Shaping a nanobody against a thioesterase domain

An arginine on a loop of the target, a thioesterase domain-containing protein from Actinomycetota, meets three framework residues of a designed nanobody at once. Around it lies a site built largely from loops and helices.

Target sequence: MVESSTVDFGFSTEVKVRFAETDAQGIAHHAVYLVWFEVARIEYLARFRGGYPALQAEGIEALTLDANVSFRAPARFDDRLVISARCGDVRGARFRFDYRVERNGELIAEGWTGHACADASTLKPTRVPVWLVEAISEVEG

Starting nanobody: QVQLQESGGGLVQPGGSLRLSCAASGSVSGIISMGWYRQPPGKQREWVATIYRKGKIDYADSVKGRFAISRDNAKNTVYLQMNDLKPEDTAVYYCNALLRRGDSWGQGTQVTVSS

This is the structural model for those sequences.
Amino acid sequence: MVESSTVDFGFSTEVKVRFAETDAQGIAHHAVYLVWFEVARIEYLARFRGGYPALQAEGIEALTLDANVSFRAPARFDDRLVISARCGDVRGARFRFDYRVERNGELIAEGWTGHACADASTLKPTRVPVWLVEAISEVEG
Amino acid sequence: QVQLQESGGGLVQPGGSLRLSCAASGSVSGIISMGWYRQPPGKQREWVATIYRKGKIDYADSVKGRFAISRDNAKNTVYLQMNDLKPEDTAVYYCNALLRRGDSWGQGTQVTVSS
């Protein structure tokens, strides 16, 4: 299990837990956290030329290679959750997102996803574009 | 918070020119970049141009050589000079300001290129 410190995340977005996302116990299904991470990642990147569409316009696909979720407390229907995201470890073709999911300041879940840029036609690794590396560096400091 | 006010949209004939303005107010010292996006009728919003705080400028391929983005730091205003306009440039144009904790958008200004 990966423990995350109380590091200040500069970016966040909000989701509301939908009825369809809960199980018979009224608790958000564990797989839904990956969807919430994706929402936050897409919105994080959308700030940079529109995000994934800008990469696709350059012939680049961003592939998810792995993911981790650590569950700390249950989320229930109609909860308002704050999903915080940050991007780091940009090295060549690779980059990583870290996430925290909170309800009213309470940690609900945390985790990370690992990604690689690939040439869309060959699926071979390609470098994260300089404009994106620079944009991430500016917001992450 | 940053507030953005666009102006300068309108109706113009093909081959004509327009200049859009976007004035920023509020906590402007935190702005990392400013830019323009557009949403053509029935299509998704697409990136047009960005000017970064340090002065670097980038354009979408579809507008290179026809559009020019510039900035007046004293007025906290970014401009988009649009020349040689074509019918496919018809869209609602949005100003965007990127900040560390998110971004801000204007309400948009309509540009229509029609005979």

The structures and the changes in binding described here are all computed, not measured. Residues are numbered sequentially along each chain, with no antibody numbering scheme.

That arginine is the target's Arg49, held by the nanobody's Tyr37, Trp47 and Asp58. Ile32 in CDR1 rests on the target's helical Glu138 and Val139, while Lys54 and Lys56 in CDR2 pair with the target's Glu138 and Glu134, respectively. CDR3 reaches the target's Gly10, Arg47, Phe48 and Val139. Each variant mutates the best nanobody so far, called the template, and is compared with it.

Can the D58E variant out-bind the starting template? Prediction: no, it ties. The longer framework side chain keeps the salt bridge to the target's Arg49, but stops packing against it and brings a negative charge near the target's Glu134. Either acid seems to serve, and Asp58 stays.

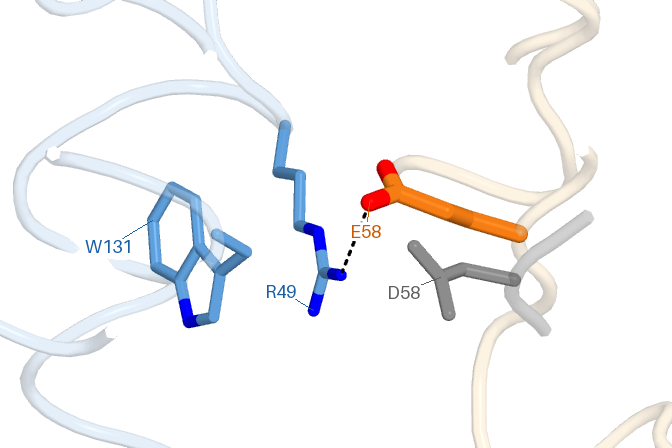
D58E beside target residues Arg49 and Trp131, with the old side chain gray, the new one orange and the target's residues blue. In every panel, a dashed line is a polar contact in that particular model; the text goes by what most predictions agree on, which may be fewer bonds.

Is the R101S variant expected to be the better binder? Prediction: yes, far better. In CDR3, Arg101 lies against the target's Gly10, whereas serine only brushes Gly10, Phe11 and Arg47. Three contacts appear elsewhere: Tyr52 meets the target's Glu138, the Leu99 backbone hydrogen-bonds to the target's Arg47, and Arg100 pairs with the target's Asp8. A small side chain may let the loop settle more comfortably. This variant becomes the template.

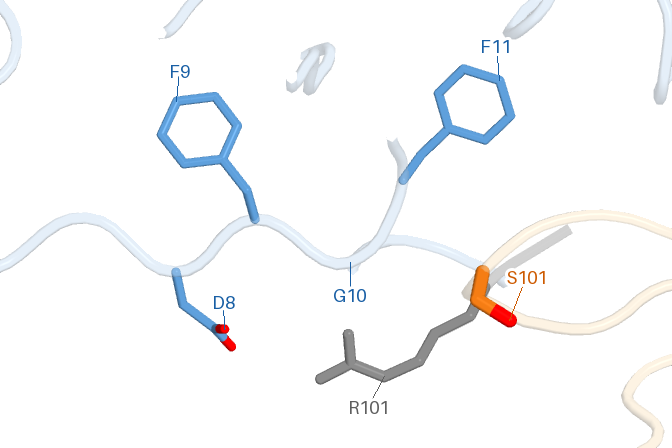
R101S with the target's Asp8, Phe9, Gly10 and Phe11.

Should L98Y/G102N go into affinity maturation? Prediction: no, it seems to undermine binding severely. In the template's CDR3, Leu98 sits against the target's Arg47, Phe48 and Val139, and Gly102 grazes the target's Phe11 and Arg47. The variant cannot be placed reliably on the target, so crowding by the two larger residues is only a guess.

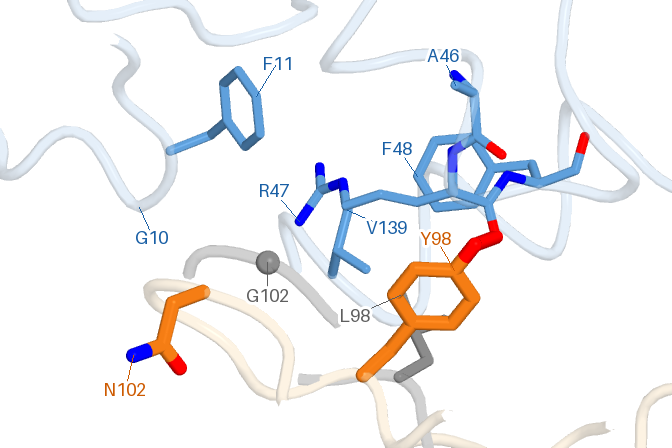
L98Y/G102N among target residues including Phe11, Arg47, Phe48 and Val139.

Can S101K improve on the template? Prediction: no, it falls far short. Lysine leans on the target's Gly10 as arginine did, and all three contacts that arrived elsewhere with serine vanish. A long, positive side chain here appears to cost the nanobody contacts at other positions.

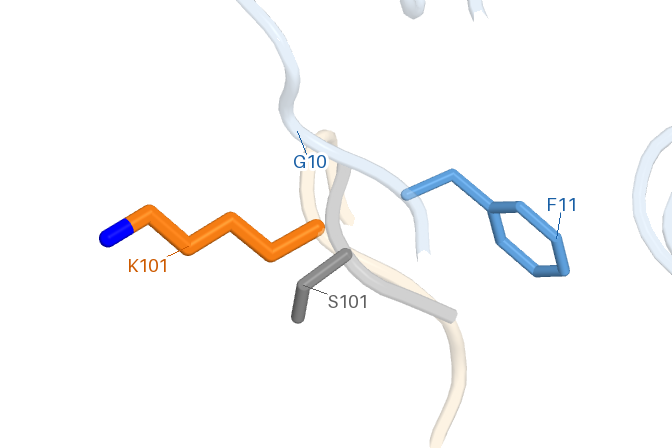
S101K next to the target's Gly10 and Phe11.

Is the I32L variant the better binder here? Prediction: no, it is comparable. Both CDR1 side chains cover the target's Glu138 and Val139, as suits two hydrophobic residues of equal size. The nanobody's Tyr52 loses its contact with Glu138 at no evident cost, and Ile32 remains.

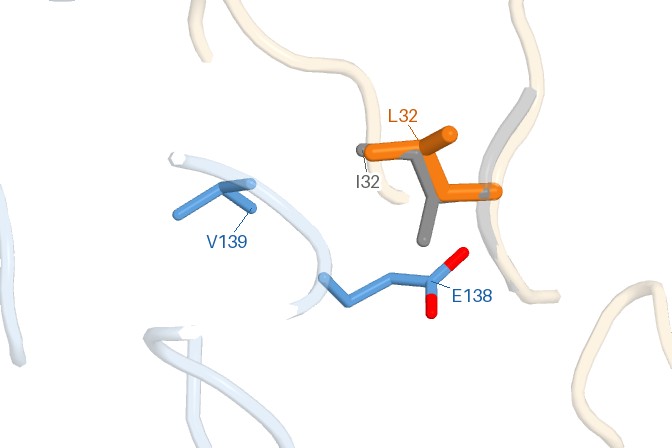
I32L with the target's Glu138 and Val139.

Should Y52K/D103Q be carried forward? Prediction: yes, it seems to boost binding greatly. In CDR2, Lys52 keeps tyrosine's packing against the target's Glu138 and adds salt bridges to both Glu134 and Glu138. In CDR3, Gln103 rests on the target's Arg47 as aspartate did, and the bridge from Arg100 to the target's Asp8 is lost. Both mutations make the nanobody more positive, which may suit the acidic helix, but their contributions cannot be separated. Both join the template.

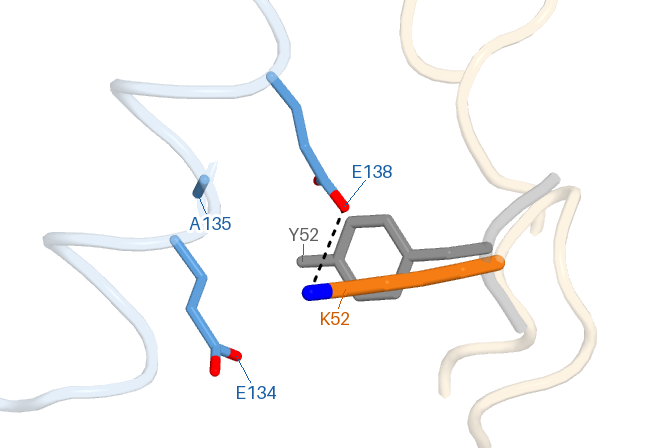
Y52K facing the target's Glu134, Ala135 and Glu138.

Can the K52T variant out-bind this new template? Prediction: no, it ties. Threonine gives up both salt bridges and finds no lasting contact with the target, while Arg100 regains its bridge to the target's Asp8. That may compensate, or the lysine's bridges may matter less than they appear to. Lys52 is kept.

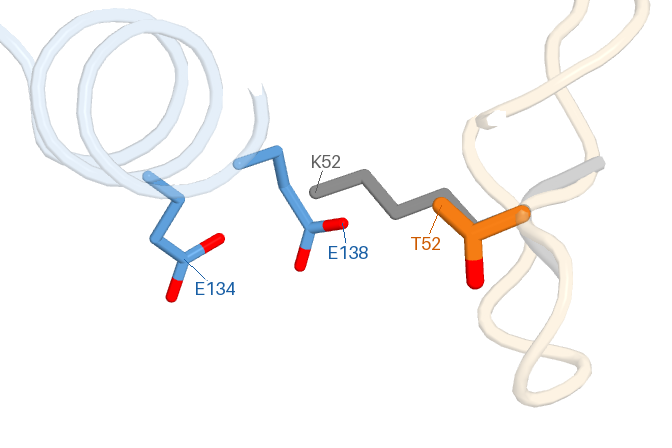
K52T near the target's Glu134 and Glu138.

Is L98V expected to bind better? Prediction: yes, better. Leucine touches the target's Arg47, Phe48 and Val139, while the shorter valine keeps only Arg47. The contacts alone do not explain the gain, though a compact, beta-branched residue might fit or steady this part of CDR3. Val98 enters the template.

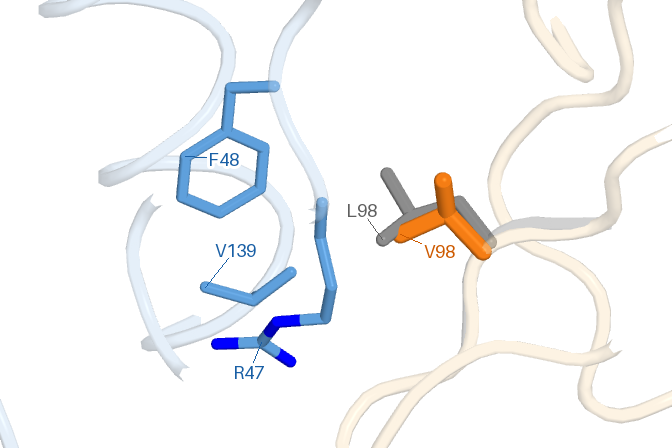
L98V with the target's Arg47, Phe48 and Val139.

Does I32V belong in affinity maturation? Prediction: it is optional, as binding seems unaffected. One carbon shorter than isoleucine, valine only skims the target's Glu138 and Val139. Close packing here apparently adds little, and the template is unchanged.

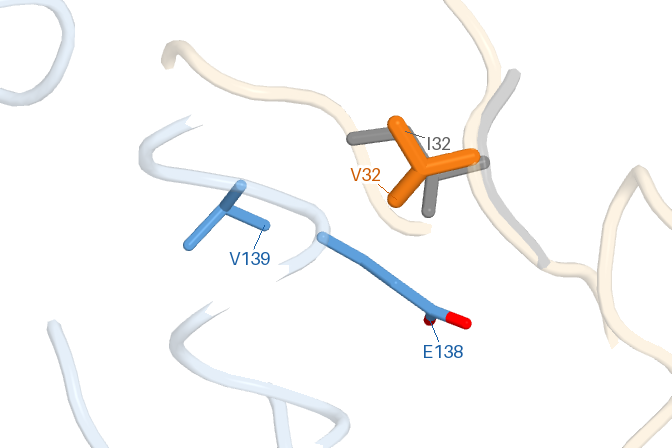
I32V opposite the target's Glu138 and Val139.

Can V98M beat the template? Prediction: no, it falls short. Methionine keeps the contact with the target's Arg47 and reaches Phe48, as leucine did, while the nanobody's Arg100 loses a contact it has by now made with the target's Gly10. Extra length at position 98 may nudge the rest of the loop out of place.

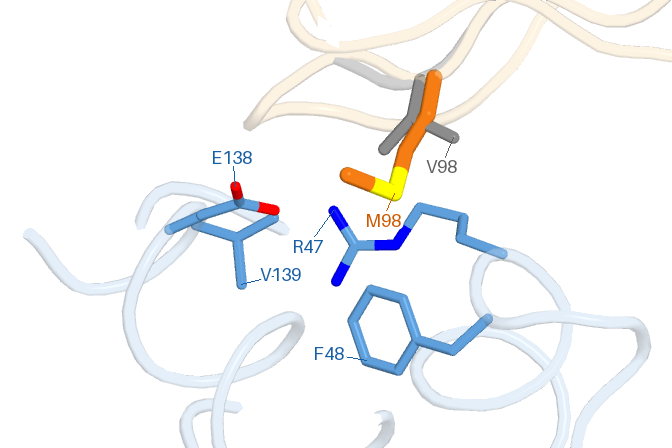
V98M amid the target's Arg47, Phe48, Glu138 and Val139.

Is the V98H/G102N variant the stronger binder? Prediction: no, it is far worse. His98 adds the target's Phe48 to valine's contact with Arg47, and Asn102 grazes the target's Arg47 but no longer Phe11. Arg100 gains a hydrogen bond to the backbone of the target's Glu138 but leaves Gly10. Ile32 also parts from the target's Val139, and Leu99 loses its backbone bond to the target's Arg47. Either mutation could be behind this rearrangement.

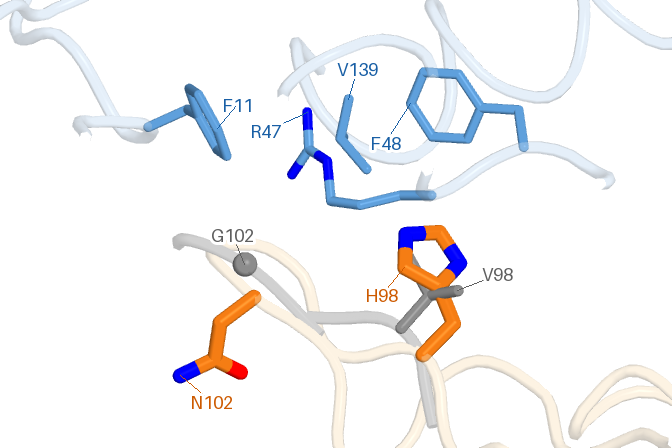
V98H/G102N with the target's Phe11, Arg47, Phe48 and Val139.

Should L99F/G102D go forward? Prediction: no, it seems to weaken binding. Phe99 preserves leucine's hydrogen bond to the target's Arg47, which needs only the nanobody's backbone. Asp102 loses glycine's light touch on the target's Phe11 and forms no salt bridge with nearby Arg47, and Arg100 slips off the target's Gly10. The loop may need glycine's flexibility, although the phenylalanine could also be responsible.

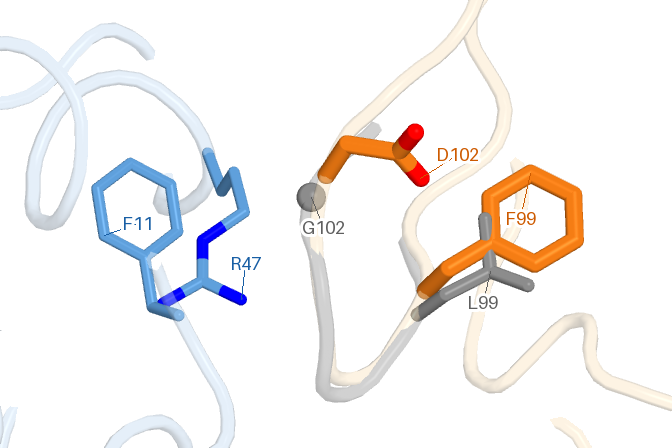
L99F/G102D beside the target's Phe11 and Arg47.

Can the S101L variant out-bind the template? Prediction: no, it does worse. Serine lightly touches the target's Gly10, Phe11, Ser12 and Arg47. Leucine presses on Gly10 instead, and the nanobody's Arg100 loses its own contact there. Since leucine is neutral, size looks like the problem it shares with arginine and lysine.

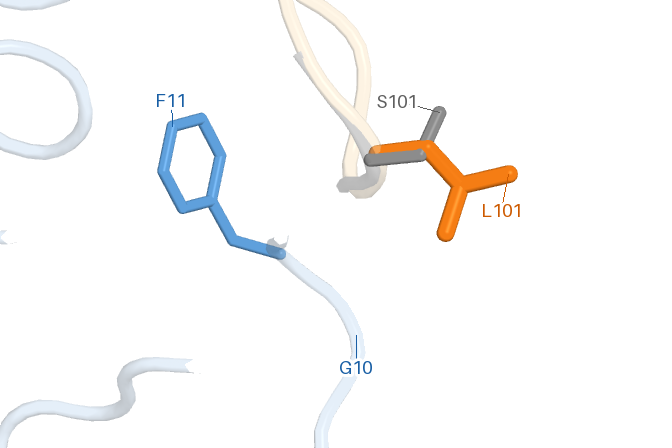
S101L alongside the target's Gly10 and Phe11.

Is K52N expected to be the better binder? Prediction: no, it is about equal. Asparagine still lies against the target's Glu138, with a hydrogen bond to it in place of the two salt bridges. This is further evidence that position 52 need not be charged, though the template retains lysine.

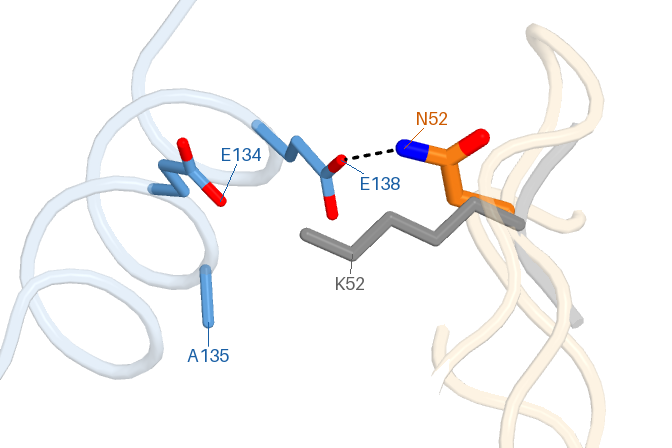
K52N with the target's Glu134, Ala135 and Glu138.

Should R100Y/G102H go into affinity maturation? Prediction: no, it seems to damage binding badly. Tyr100 keeps the backbone bond to the target's Arg47 and the packing against Val139, but loses arginine's contact with Gly10 and its hydrogen bond to the Val139 backbone. His102 brushes only the target's Arg47, and Ile32 comes away from the target's Val139. The new rings may crowd CDR3, but neither is tested alone.

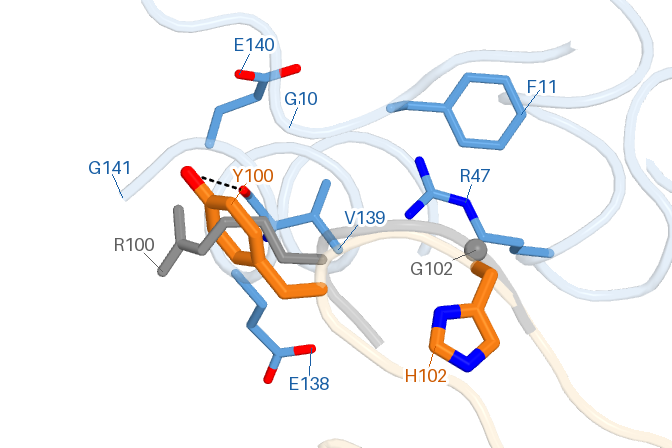
R100Y/G102H among target residues including Gly10, Phe11, Arg47 and Val139.

Can R100V outdo the template? Prediction: no, it ties. Valine cannot make the side-chain hydrogen bond to the target's Val139 backbone, yet it still touches Gly10 and Val139 and bonds through its own backbone to Arg47. Those shared contacts seem to matter more than charge. The nanobody keeps Arg100.

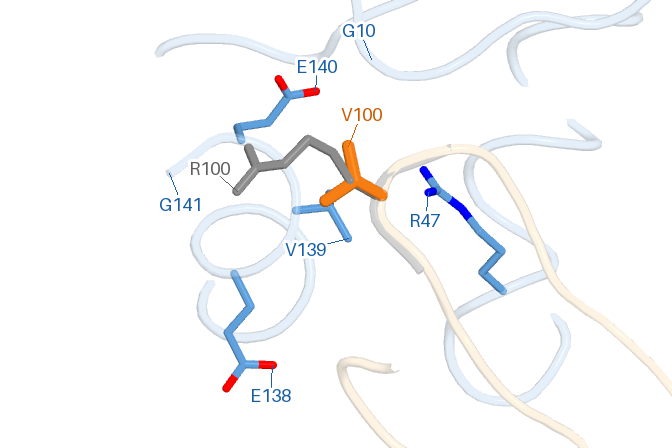
R100V with the target's Gly10, Arg47 and Glu138 through Gly141.

Is the I32F variant the better binder here? Prediction: no, it is comparable. The aromatic ring covers the same target residues as isoleucine, Glu138 and Val139. There seems to be room for more bulk but no reward for it, so Ile32 stays.

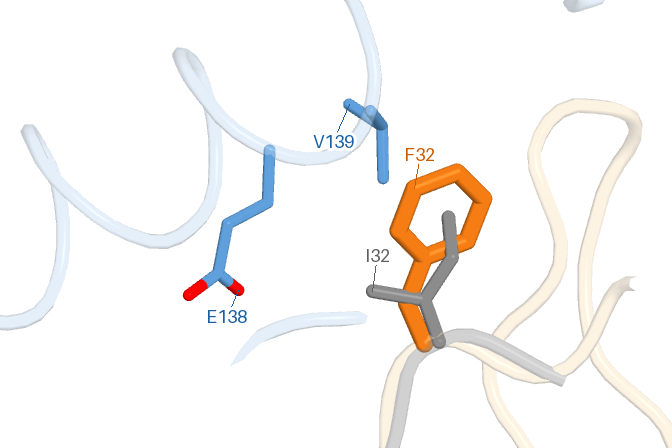
I32F beside the target's Glu138 and Val139.

Should K52R be carried forward? Prediction: it is optional, since binding seems unchanged. Arginine reproduces lysine's salt bridges to the target's Glu134 and Glu138 and its packing against Glu138, and adds a hydrogen bond to the backbone of the target's Trp131. The extra bond brings no clear benefit, and the template stands.

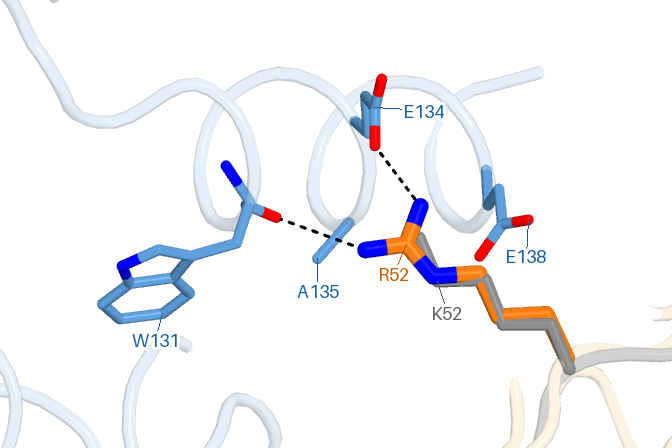
K52R with the target's Trp131, Glu134, Ala135 and Glu138.

The best design overall is Y52K/L98V/R101S/D103Q. It is predicted to bind far better than the starting nanobody, and its interface is modelled with confidence.

Final nanobody: QVQLQESGGGLVQPGGSLRLSCAASGSVSGIISMGWYRQPPGKQREWVATIKRKGKIDYADSVKGRFAISRDNAKNTVYLQMNDLKPEDTAVYYCNAVLRSGQSWGQGTQVTVSS

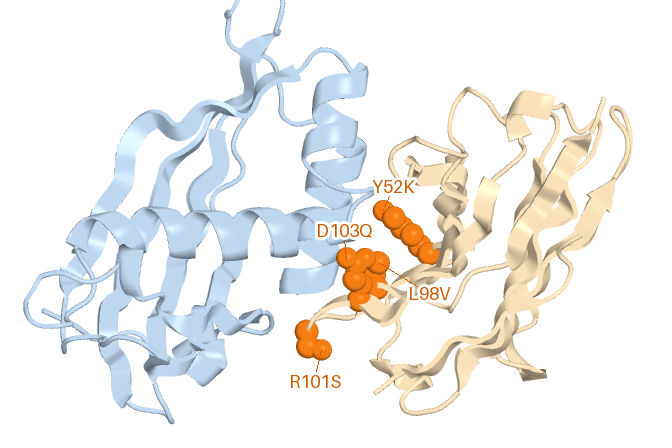
The whole final complex, with the target pale blue, the nanobody pale orange and the side chains that differ from the start as orange spheres.

So what does this target want? The predictions favor a binder that engages both arginines of the site. The framework holds the target's Arg49 with two aromatics, Tyr37 and Trp47, neither of which is varied here, and an acid at position 58, either aspartate or glutamate. CDR3 holds the target's Arg47 through the side chains of Val98 and Gln103 and the backbones of residues 99 and 100. Position 100 also spans the target's Gly10 and Val139, a job that valine does about as well as arginine.

Along the target's acidic helix, the predictions are more forgiving. The nanobody's Lys52 and Lys56 supply complementary charge, but threonine, asparagine and arginine all match lysine at 52. The gain from Y52K/D103Q could therefore come from removing the tyrosine, from the change at 103, or from both. Position 32 accepts hydrophobic side chains from valine to phenylalanine.

The clearest predicted preference is for small residues in CDR3: serine at 101 and valine at 98. Avoid longer side chains at both, even when they touch more of the target. Glycine is also the safer choice at 102, since every variant that replaces it fares worse, though always in the company of a second mutation.